# Editing a nanobody against a Salmonella oxygenase

The target is a 2OG-Fe(II) oxygenase family protein from Salmonella enterica.

Target sequence: FKDQTSNIRINHYPPCPTPDLGFGIGPHQDTGVLTVLAQDNVGGLEVWRKSDGQWIGVKPIPNSYIINVGSIMQVWSNDMYQSPVHRVTVNSKKERFSIPFFLKPAHYTMVAPLEELLGGSRCPLYREYNWGKYIRSSGKIT

Starting nanobody, numbered sequentially along the chain: QVQLVESGGGLVQAEGSLRLSCLVSGDFFHIAPVGWYRQAPGKQREFVARIFLGNPTEYADSVRGRFTISKDNSKKTLYLQMGSLQPEDTAVYYCRLDHLRAYWGQGTQVTVSS

Co-folded model of the target and the binder:
């Protein structure tokens, strides 16, 4: 990925005295290609299981990383790989840390189902979009 | 720029049905999460339903089984099919698009009479 827009963050979730009123991060999908996540042993990451509509906790495993598929990978693969809806809950006692790496392409990248992954006979499910325009139209990154 | 325009609200009797529509302008409707929120008089705006990329859906517990969210990417339109309506469902219903920040419509009034 030449000219990538990838980034690393450090997330800190302080203890929440009222955890029932909110989440650390509400339900979402990651927008990039992949997320590689290092987290501590506190827990709180949950993934939505589409088959039965339940939130499934992701237990911390020492010396491991979590890999999440992002929206770009889902579009590139024409849904062969699907980006999980996930959230982070808080607790009233323990602070939590995580370090995600977000793999993101260059600003000029056009995101569309890749011909190599369509197998020649599958209909593309997504119109193409420009990654740089996507980032800029959010107002978060200029 | 993103604009969201809701329609389909109105007065309906309890146990009735109503379908809301939200027309979304902009380039990213097909990939951005979109959903419905509502605000009853004197209350805070609350989540109703949301559809994510690839069509996973999430519903508030109060509407699960009664409401169905859907979208049509070719028409850039988000729908909410509301069934088994109760007076407690009376609210202004807002369309929302999540493109790294929230974009809101102006809302459409739904009134459920007993």
């Amino acid at each position: 990925f030449k000219d990538q827009t990838s980034n690393i963050r450090i997330n800190h979730y302080p203890p929440c005295p009222t955890p029932d009123l909110g989440f650390g991060i509400g339900p979402h999908q990651d927008t990039g290609v992949l997320t590689v996540l290092a987290q501590d042993n506190v827990g709180g990451l949950e993934v939505w299981r589409k088959s039965d509509g339940q939130w499934i906790g992701v237990k911390p495993i020492p010396n491991s990383y979590i890999i999440n598929v992002g929206s770009i990978m889902q579009v590139w693969s024409n849904d062969m790989y699907q980006s999980p809806v996930h959230r982070v809950t808080v607790n009233s006692k323990k602070e939590r840390f995580s370090i995600p790496f977000f793999l993101k392409p260059a600003h000029y990248t056009m995101v569309a189902p890749l011909e190599e992954l369509l197998g020649g006979s599958r209909c593309p499910l997504y119109r193409e979009y420009n990654w740089g325009k996507y980032i800029r139209s959010s107002g978060k990154i200029t | 720029q993103v604009q969201l325009v809701e329609s389909g609200g109105g007065l309906v009797q309890a146990e009735g049905s109503l379908r809301l529509s939200c027309l979304v302008s902009g380039d990213f409707f097909h990939i951005a999460p979109v959903g419905w929120y509502r605000q009853a008089p004197g209350k805070q705006r609350e989540f109703v339903a949301r559809i994510f990329l690839g069509n996973p859906t999430e519903y508030a517990d109060s509407v699960r089984g009664r409401f169905t969210i859907s979208k049509d990417n070719s028409k850039k339109t988000l729908y909410l099919q509301m069934g088994s309506l109760q007076p407690e469902d009376t609210a202004v219903y807002y369309c929302r698009l999540d493109h790294l920040r929230a974009y809101w419509g102006q809302g459409t009034q739904v009134t459920v009479s007993s």

All structures and binding outcomes here are computational estimates, and none has been measured.

Round 1. Aspartate in place of both Phe28 and His30 in CDR1, with arginine in place of Phe52 in CDR2, greatly reduces predicted binding. The original CDR1 rings lie against target Tyr126, Arg127, Tyr129, Lys133 and Tyr134, while Phe52 meets target Pro27, Gln29 and Val85. The variant cannot be placed reliably, but trading three rings for charges probably sacrifices packing.

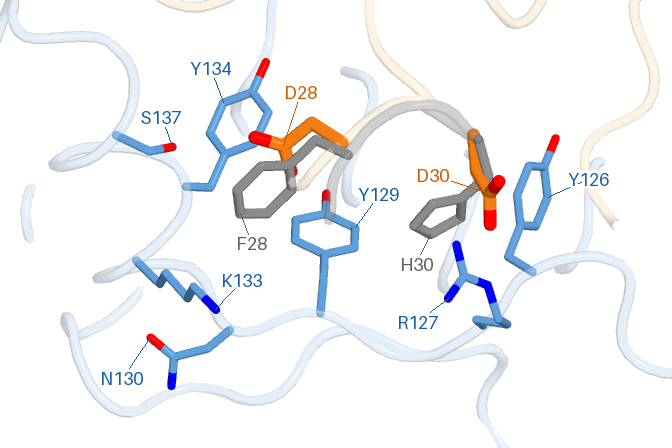
Aspartates at binder positions 28 and 30, overlaid on the earlier pose near target Tyr126, Tyr129 and Tyr134, with old side chains gray, new ones orange and target residues blue. In every panel, a dashed line is a polar contact in that particular model; the description keeps to bonds found in a majority of the models.

Round 2. Glutamate in place of Asp27 in CDR1 leaves predicted binding essentially unchanged. Either acid forms a salt bridge with target Lys133, so the extra reach seems unnecessary. The starting design remains the reference.

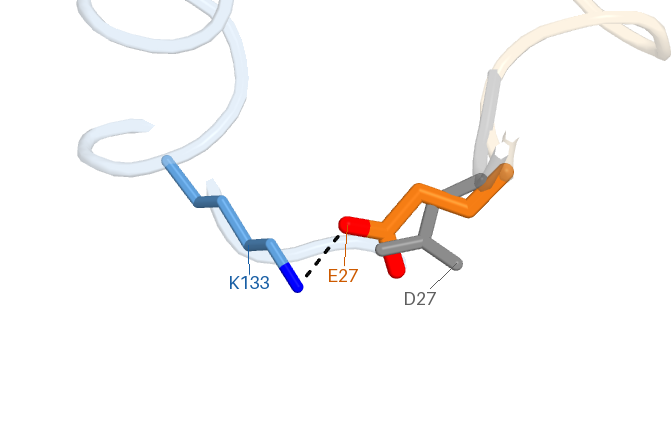
Glutamate in place of Asp27, beside target Lys133.

Round 3. With serine in place of Arg50 in CDR2, the modelled interaction gets weaker. Arginine only grazes target Pro27 and the variant's placement is uncertain, so the contacts do not explain the loss.

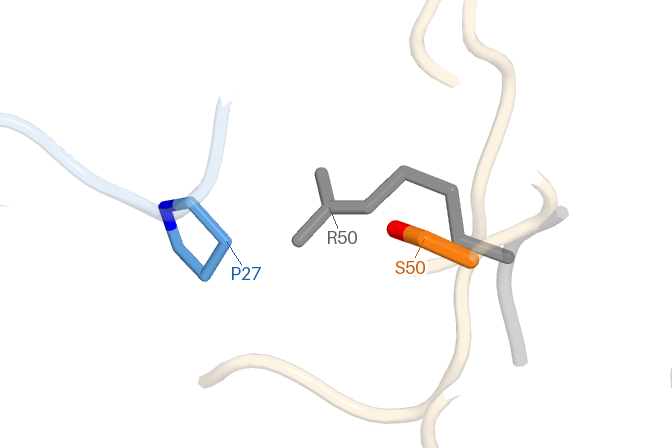
Serine in place of Arg50, near target Pro27.

Round 4. Glycine in place of Leu100 in CDR3 improves predicted binding and gives a new reference. Leucine's contacts with target Tyr134 and Ser138 mostly vanish, but binder His99 gains a hydrogen bond to the backbone of that serine. Glycine's flexibility may let the loop settle differently in this design.

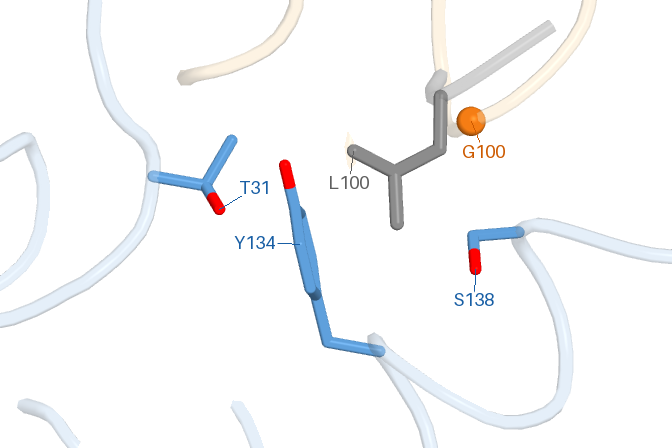
Glycine in place of Leu100, with target Thr31, Tyr134 and Ser138.

Round 5. Threonine in place of Gly54 in CDR2 makes a poorer predicted binder. It adds hydrogen bonds to target Gln74 and Asp79 and touches target Tyr126, which binder His30 no longer reaches. The new contacts may come at the price of disturbing their neighbors.

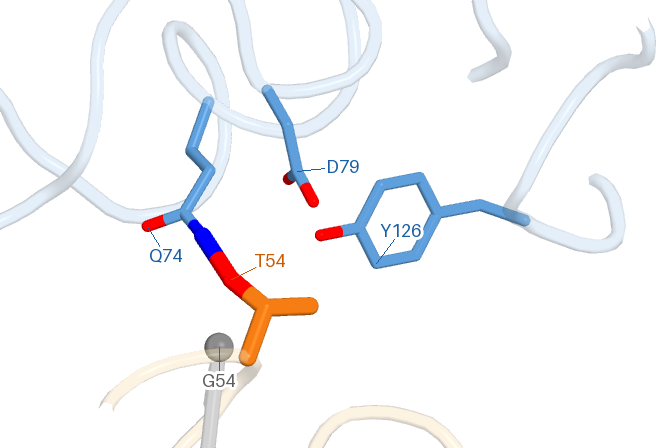
Threonine in place of Gly54, with target Gln74, Asp79 and Tyr126.

Round 6. Valine in place of His30, threonine in place of Leu53 and asparagine in place of Pro56 have a strongly negative predicted effect. Position 30 loses its hydrogen bond to the target's Arg127 backbone, and position 53 no longer nestles against target Ser71 and Gln74. New CDR2 hydrogen bonds to target Gln29, Gln74 and Trp48 apparently fail to compensate, though no single edit can be blamed.

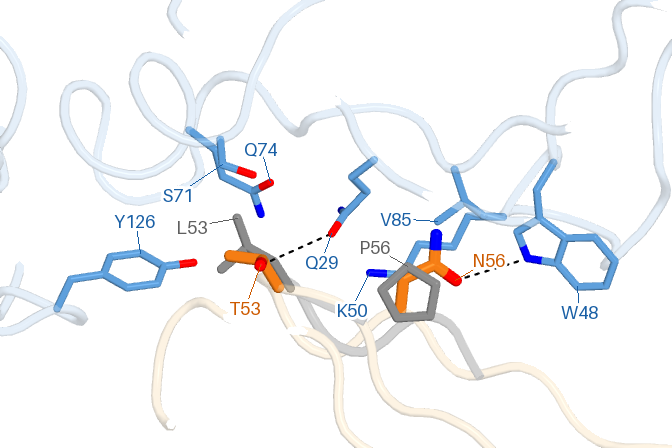
Threonine in place of Leu53 and asparagine in place of Pro56, near target Gln29, Trp48 and Gln74.

Round 7. With leucine in place of Asp27, phenylalanine in place of Leu53 and glutamate in place of Gly100, the nanobody is predicted to bind far more weakly. No dependable bound arrangement emerges. Leucine cannot keep the salt bridge to target Lys133, and phenylalanine may crowd target Ser71 and Gln74, but the individual effects are unresolved.

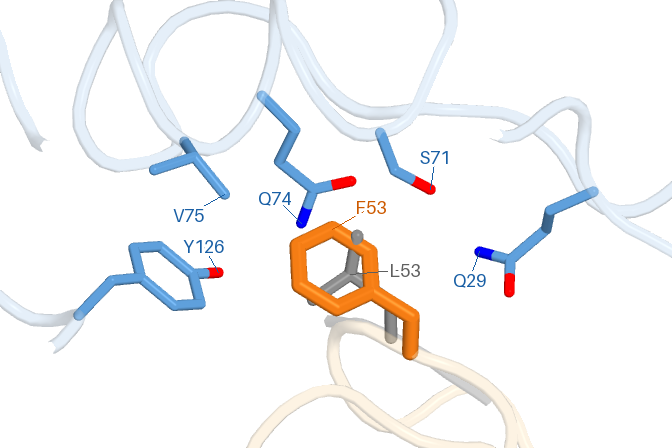
Phenylalanine in place of Leu53, near target Ser71, Gln74 and Tyr126.

Round 8. Asparagine in place of Ala32 in CDR1 strengthens the modelled interaction and is carried forward. Alanine makes no lasting contact, whereas asparagine rests against target Tyr134 and hydrogen-bonds to it. An amide suits a tyrosine's polar edge, and the gain seems to outweigh binder His99's lost hydrogen bonds to target Ser137 and Ser138.

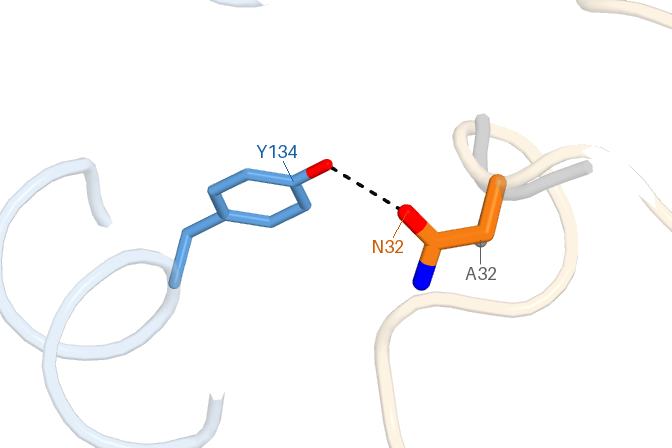
Asparagine in place of Ala32, beside target Tyr134.

Round 9. Valine in place of Asn32, tyrosine in place of Phe52 and valine in place of Pro56 have a roughly neutral predicted effect, so the reference stays. All three keep their packing partners, although the hydrogen bond from position 32 to target Tyr134 disappears, as do CDR3 contacts with target Gly139. Gains and losses could be cancelling.

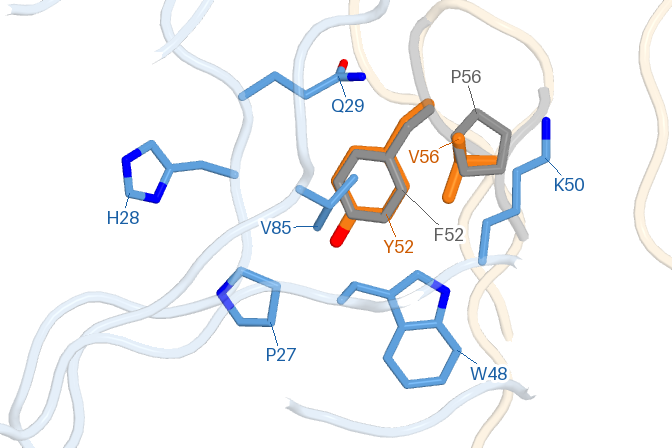
Tyrosine in place of Phe52 and valine in place of Pro56, near target Pro27, Lys50 and Val85.

Round 10. Glutamate in place of Arg50 reduces predicted binding. Arginine leans on target Pro27 in this reference, while glutamate finds no steady partner, and binder Gly54 loses its backbone hydrogen bond to target Lys50. Together with the serine result, this suggests that arginine helps position CDR2.

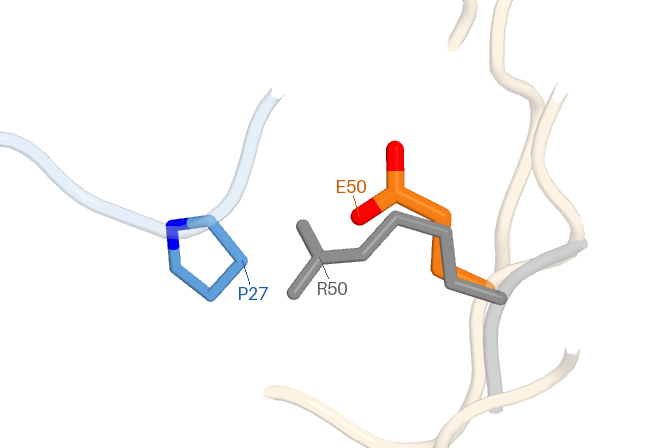
Glutamate in place of Arg50, near target Pro27.

Round 11. Isoleucine in place of Arg50, with serine in place of both Gly54 and His99, yields a much poorer predicted binder. In the reference, His99 lies along target Tyr134, Ser137 and Ser138 and hydrogen-bonds to the backbone of that helix. Serine is probably too short to do the same, but the variant has no trustworthy pose, and both CDR2 positions have already proved sensitive.

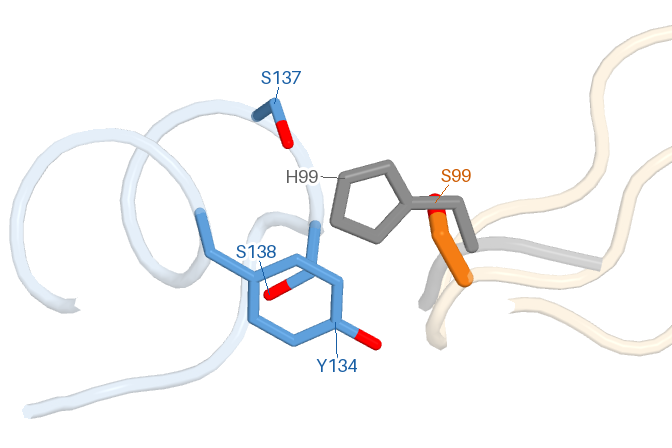
Serine in place of His99, with target Tyr134, Ser137 and Ser138.

Round 12. With tryptophan in place of Phe52, leucine in place of Gly100 and proline in place of Ala102, the design is predicted to bind more tightly, and all three edits enter the reference. The broader ring keeps phenylalanine's partners and also reaches target His28 and Trp48. The restored leucine meets target Thr31, Tyr134 and Ser138, while Pro102 in CDR3 makes no persistent contact. Elsewhere, binder Glu58 reaches target Trp48 and the backbone of binder Leu53 bonds to target Gln74, though binder His30, Gly54 and Pro56 give up some contacts.

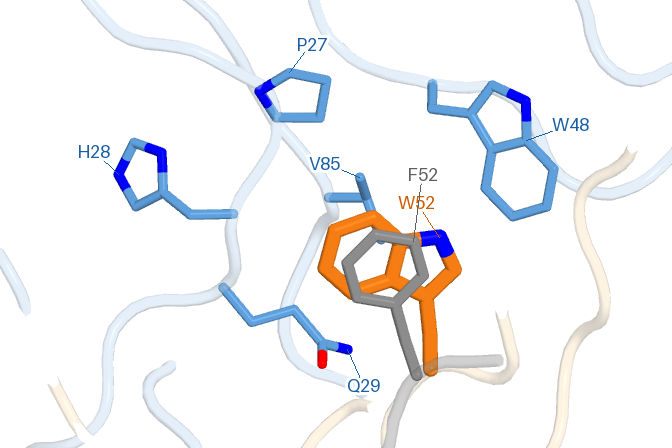
Tryptophan in place of Phe52, with target Pro27, His28, Gln29, Trp48 and Val85.

Round 13. Valine in place of Asn32, tryptophan in place of Leu53 and tyrosine in place of Leu100 make the modelled interaction much weaker. Position 32 loses its hydrogen bond and nearly all contact with target Tyr134. Trp53 leaves target Tyr126 and reaches target Gly70 and Ser83, while Tyr100 hydrogen-bonds to target Thr31. The larger rings may fit awkwardly despite their added contacts.

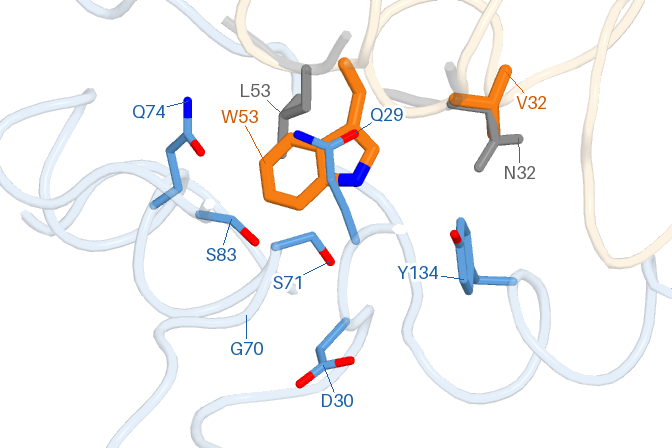
Tryptophan in place of Leu53 and valine in place of Asn32, with target Gln29, Gln74 and Tyr134.

Round 14. Valine in place of Ile31 in CDR1 leaves predicted binding about the same and is not adopted. Both branched, nonpolar side chains sit against target Tyr129 and Tyr134, so isoleucine's extra carbon appears dispensable.

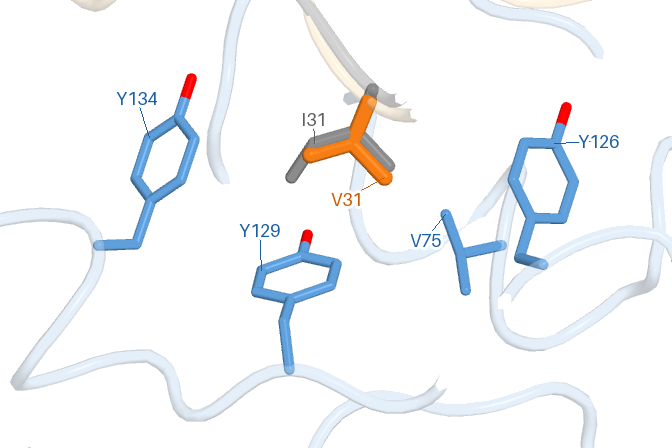
Valine in place of Ile31, near target Tyr129 and Tyr134.

Round 15. Histidine in place of Phe28, tyrosine in place of His30 and phenylalanine in place of Trp52 sharply reduce predicted binding. Position 28 loses target Tyr129, Lys133 and Ser137, keeping only Tyr134. Position 30 loses its bond to the target's Arg127 backbone, and position 52 falls short of target His28 and Trp48. Aromatic rings appear not to be interchangeable here.

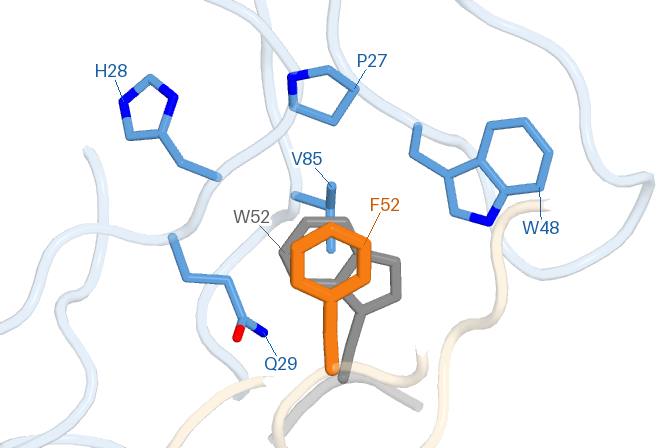
Phenylalanine in place of Trp52, near target His28, Gln29 and Trp48.

Round 16. Phenylalanine in place of Trp52, now alone, has a negative predicted effect. Target His28 and Trp48 again lie out of reach, and binder Pro56 and Glu58 also lose touch with Trp48. This isolates a benefit of tryptophan and suggests that the CDR1 edits add to the larger drop in round 15.

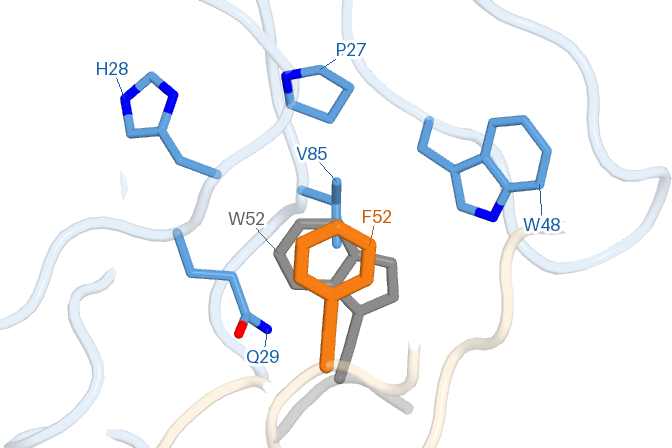
Phenylalanine in place of Trp52, with target Pro27, His28, Trp48 and Val85.

Round 17. With glycine in place of Leu53, the nanobody is predicted to bind more weakly. Its backbone still bonds to target Gln29 but no longer to Gln74, and packing against target Ser71, Gln74 and Tyr126 is gone. Leucine probably fills a space that glycine leaves empty.

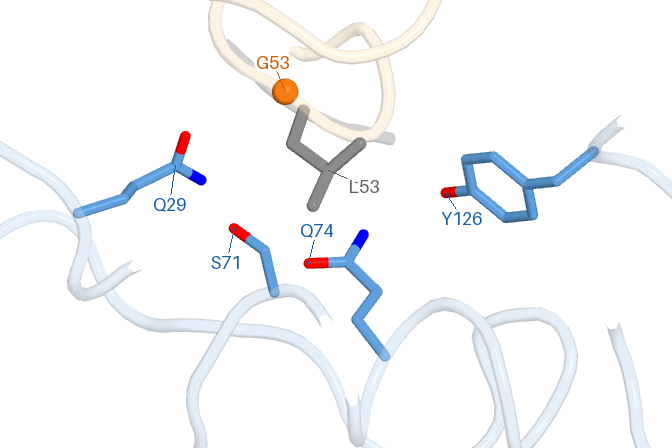
Glycine in place of Leu53, with target Gln29, Ser71, Gln74 and Tyr126.

The best design is the reference from round 12, a far better predicted binder than the start. It carries asparagine in place of Ala32, tryptophan in place of Phe52 and proline in place of Ala102, with position 100 back at leucine.

Final sequence: QVQLVESGGGLVQAEGSLRLSCLVSGDFFHINPVGWYRQAPGKQREFVARIWLGNPTEYADSVRGRFTISKDNSKKTLYLQMGSLQPEDTAVYYCRLDHLRPYWGQGTQVTVSS

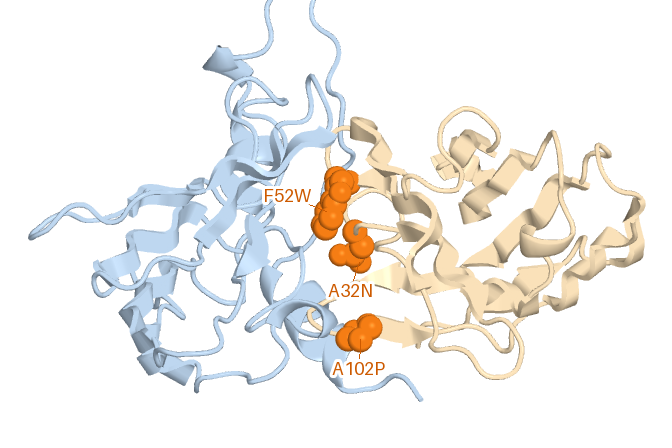
The final complex, with the target pale blue, the binder pale orange and side chains that differ from the start as orange spheres.

The predictions favor a CDR1 that covers the target's Tyr129 and Tyr134 with Phe28 and a branched nonpolar residue at 31. Around these, an acid at 27 pairs with target Lys133, His30 bonds to the target's Arg127 backbone, and Asn32 bonds to target Tyr134.

In CDR2 they favor tryptophan's broad ring at 52, reaching target His28 and Trp48, and a medium nonpolar leucine at 53, with Arg50 and Gly54 preserved. In CDR3, His99, Leu100 and Tyr103 line the target helix around Ser138. Glycine also serves at 100 in an earlier reference, and Pro102's own contribution is unknown.

The predictions disfavor shrinking positions 52 or 53, enlarging Gly54 and replacing Arg50. On the less direct evidence of combined edits, they also disfavor charges in place of the interface rings and bulky aromatics at 53. Extra hydrogen bonds alone do not ensure tighter predicted binding, especially when existing packing is lost.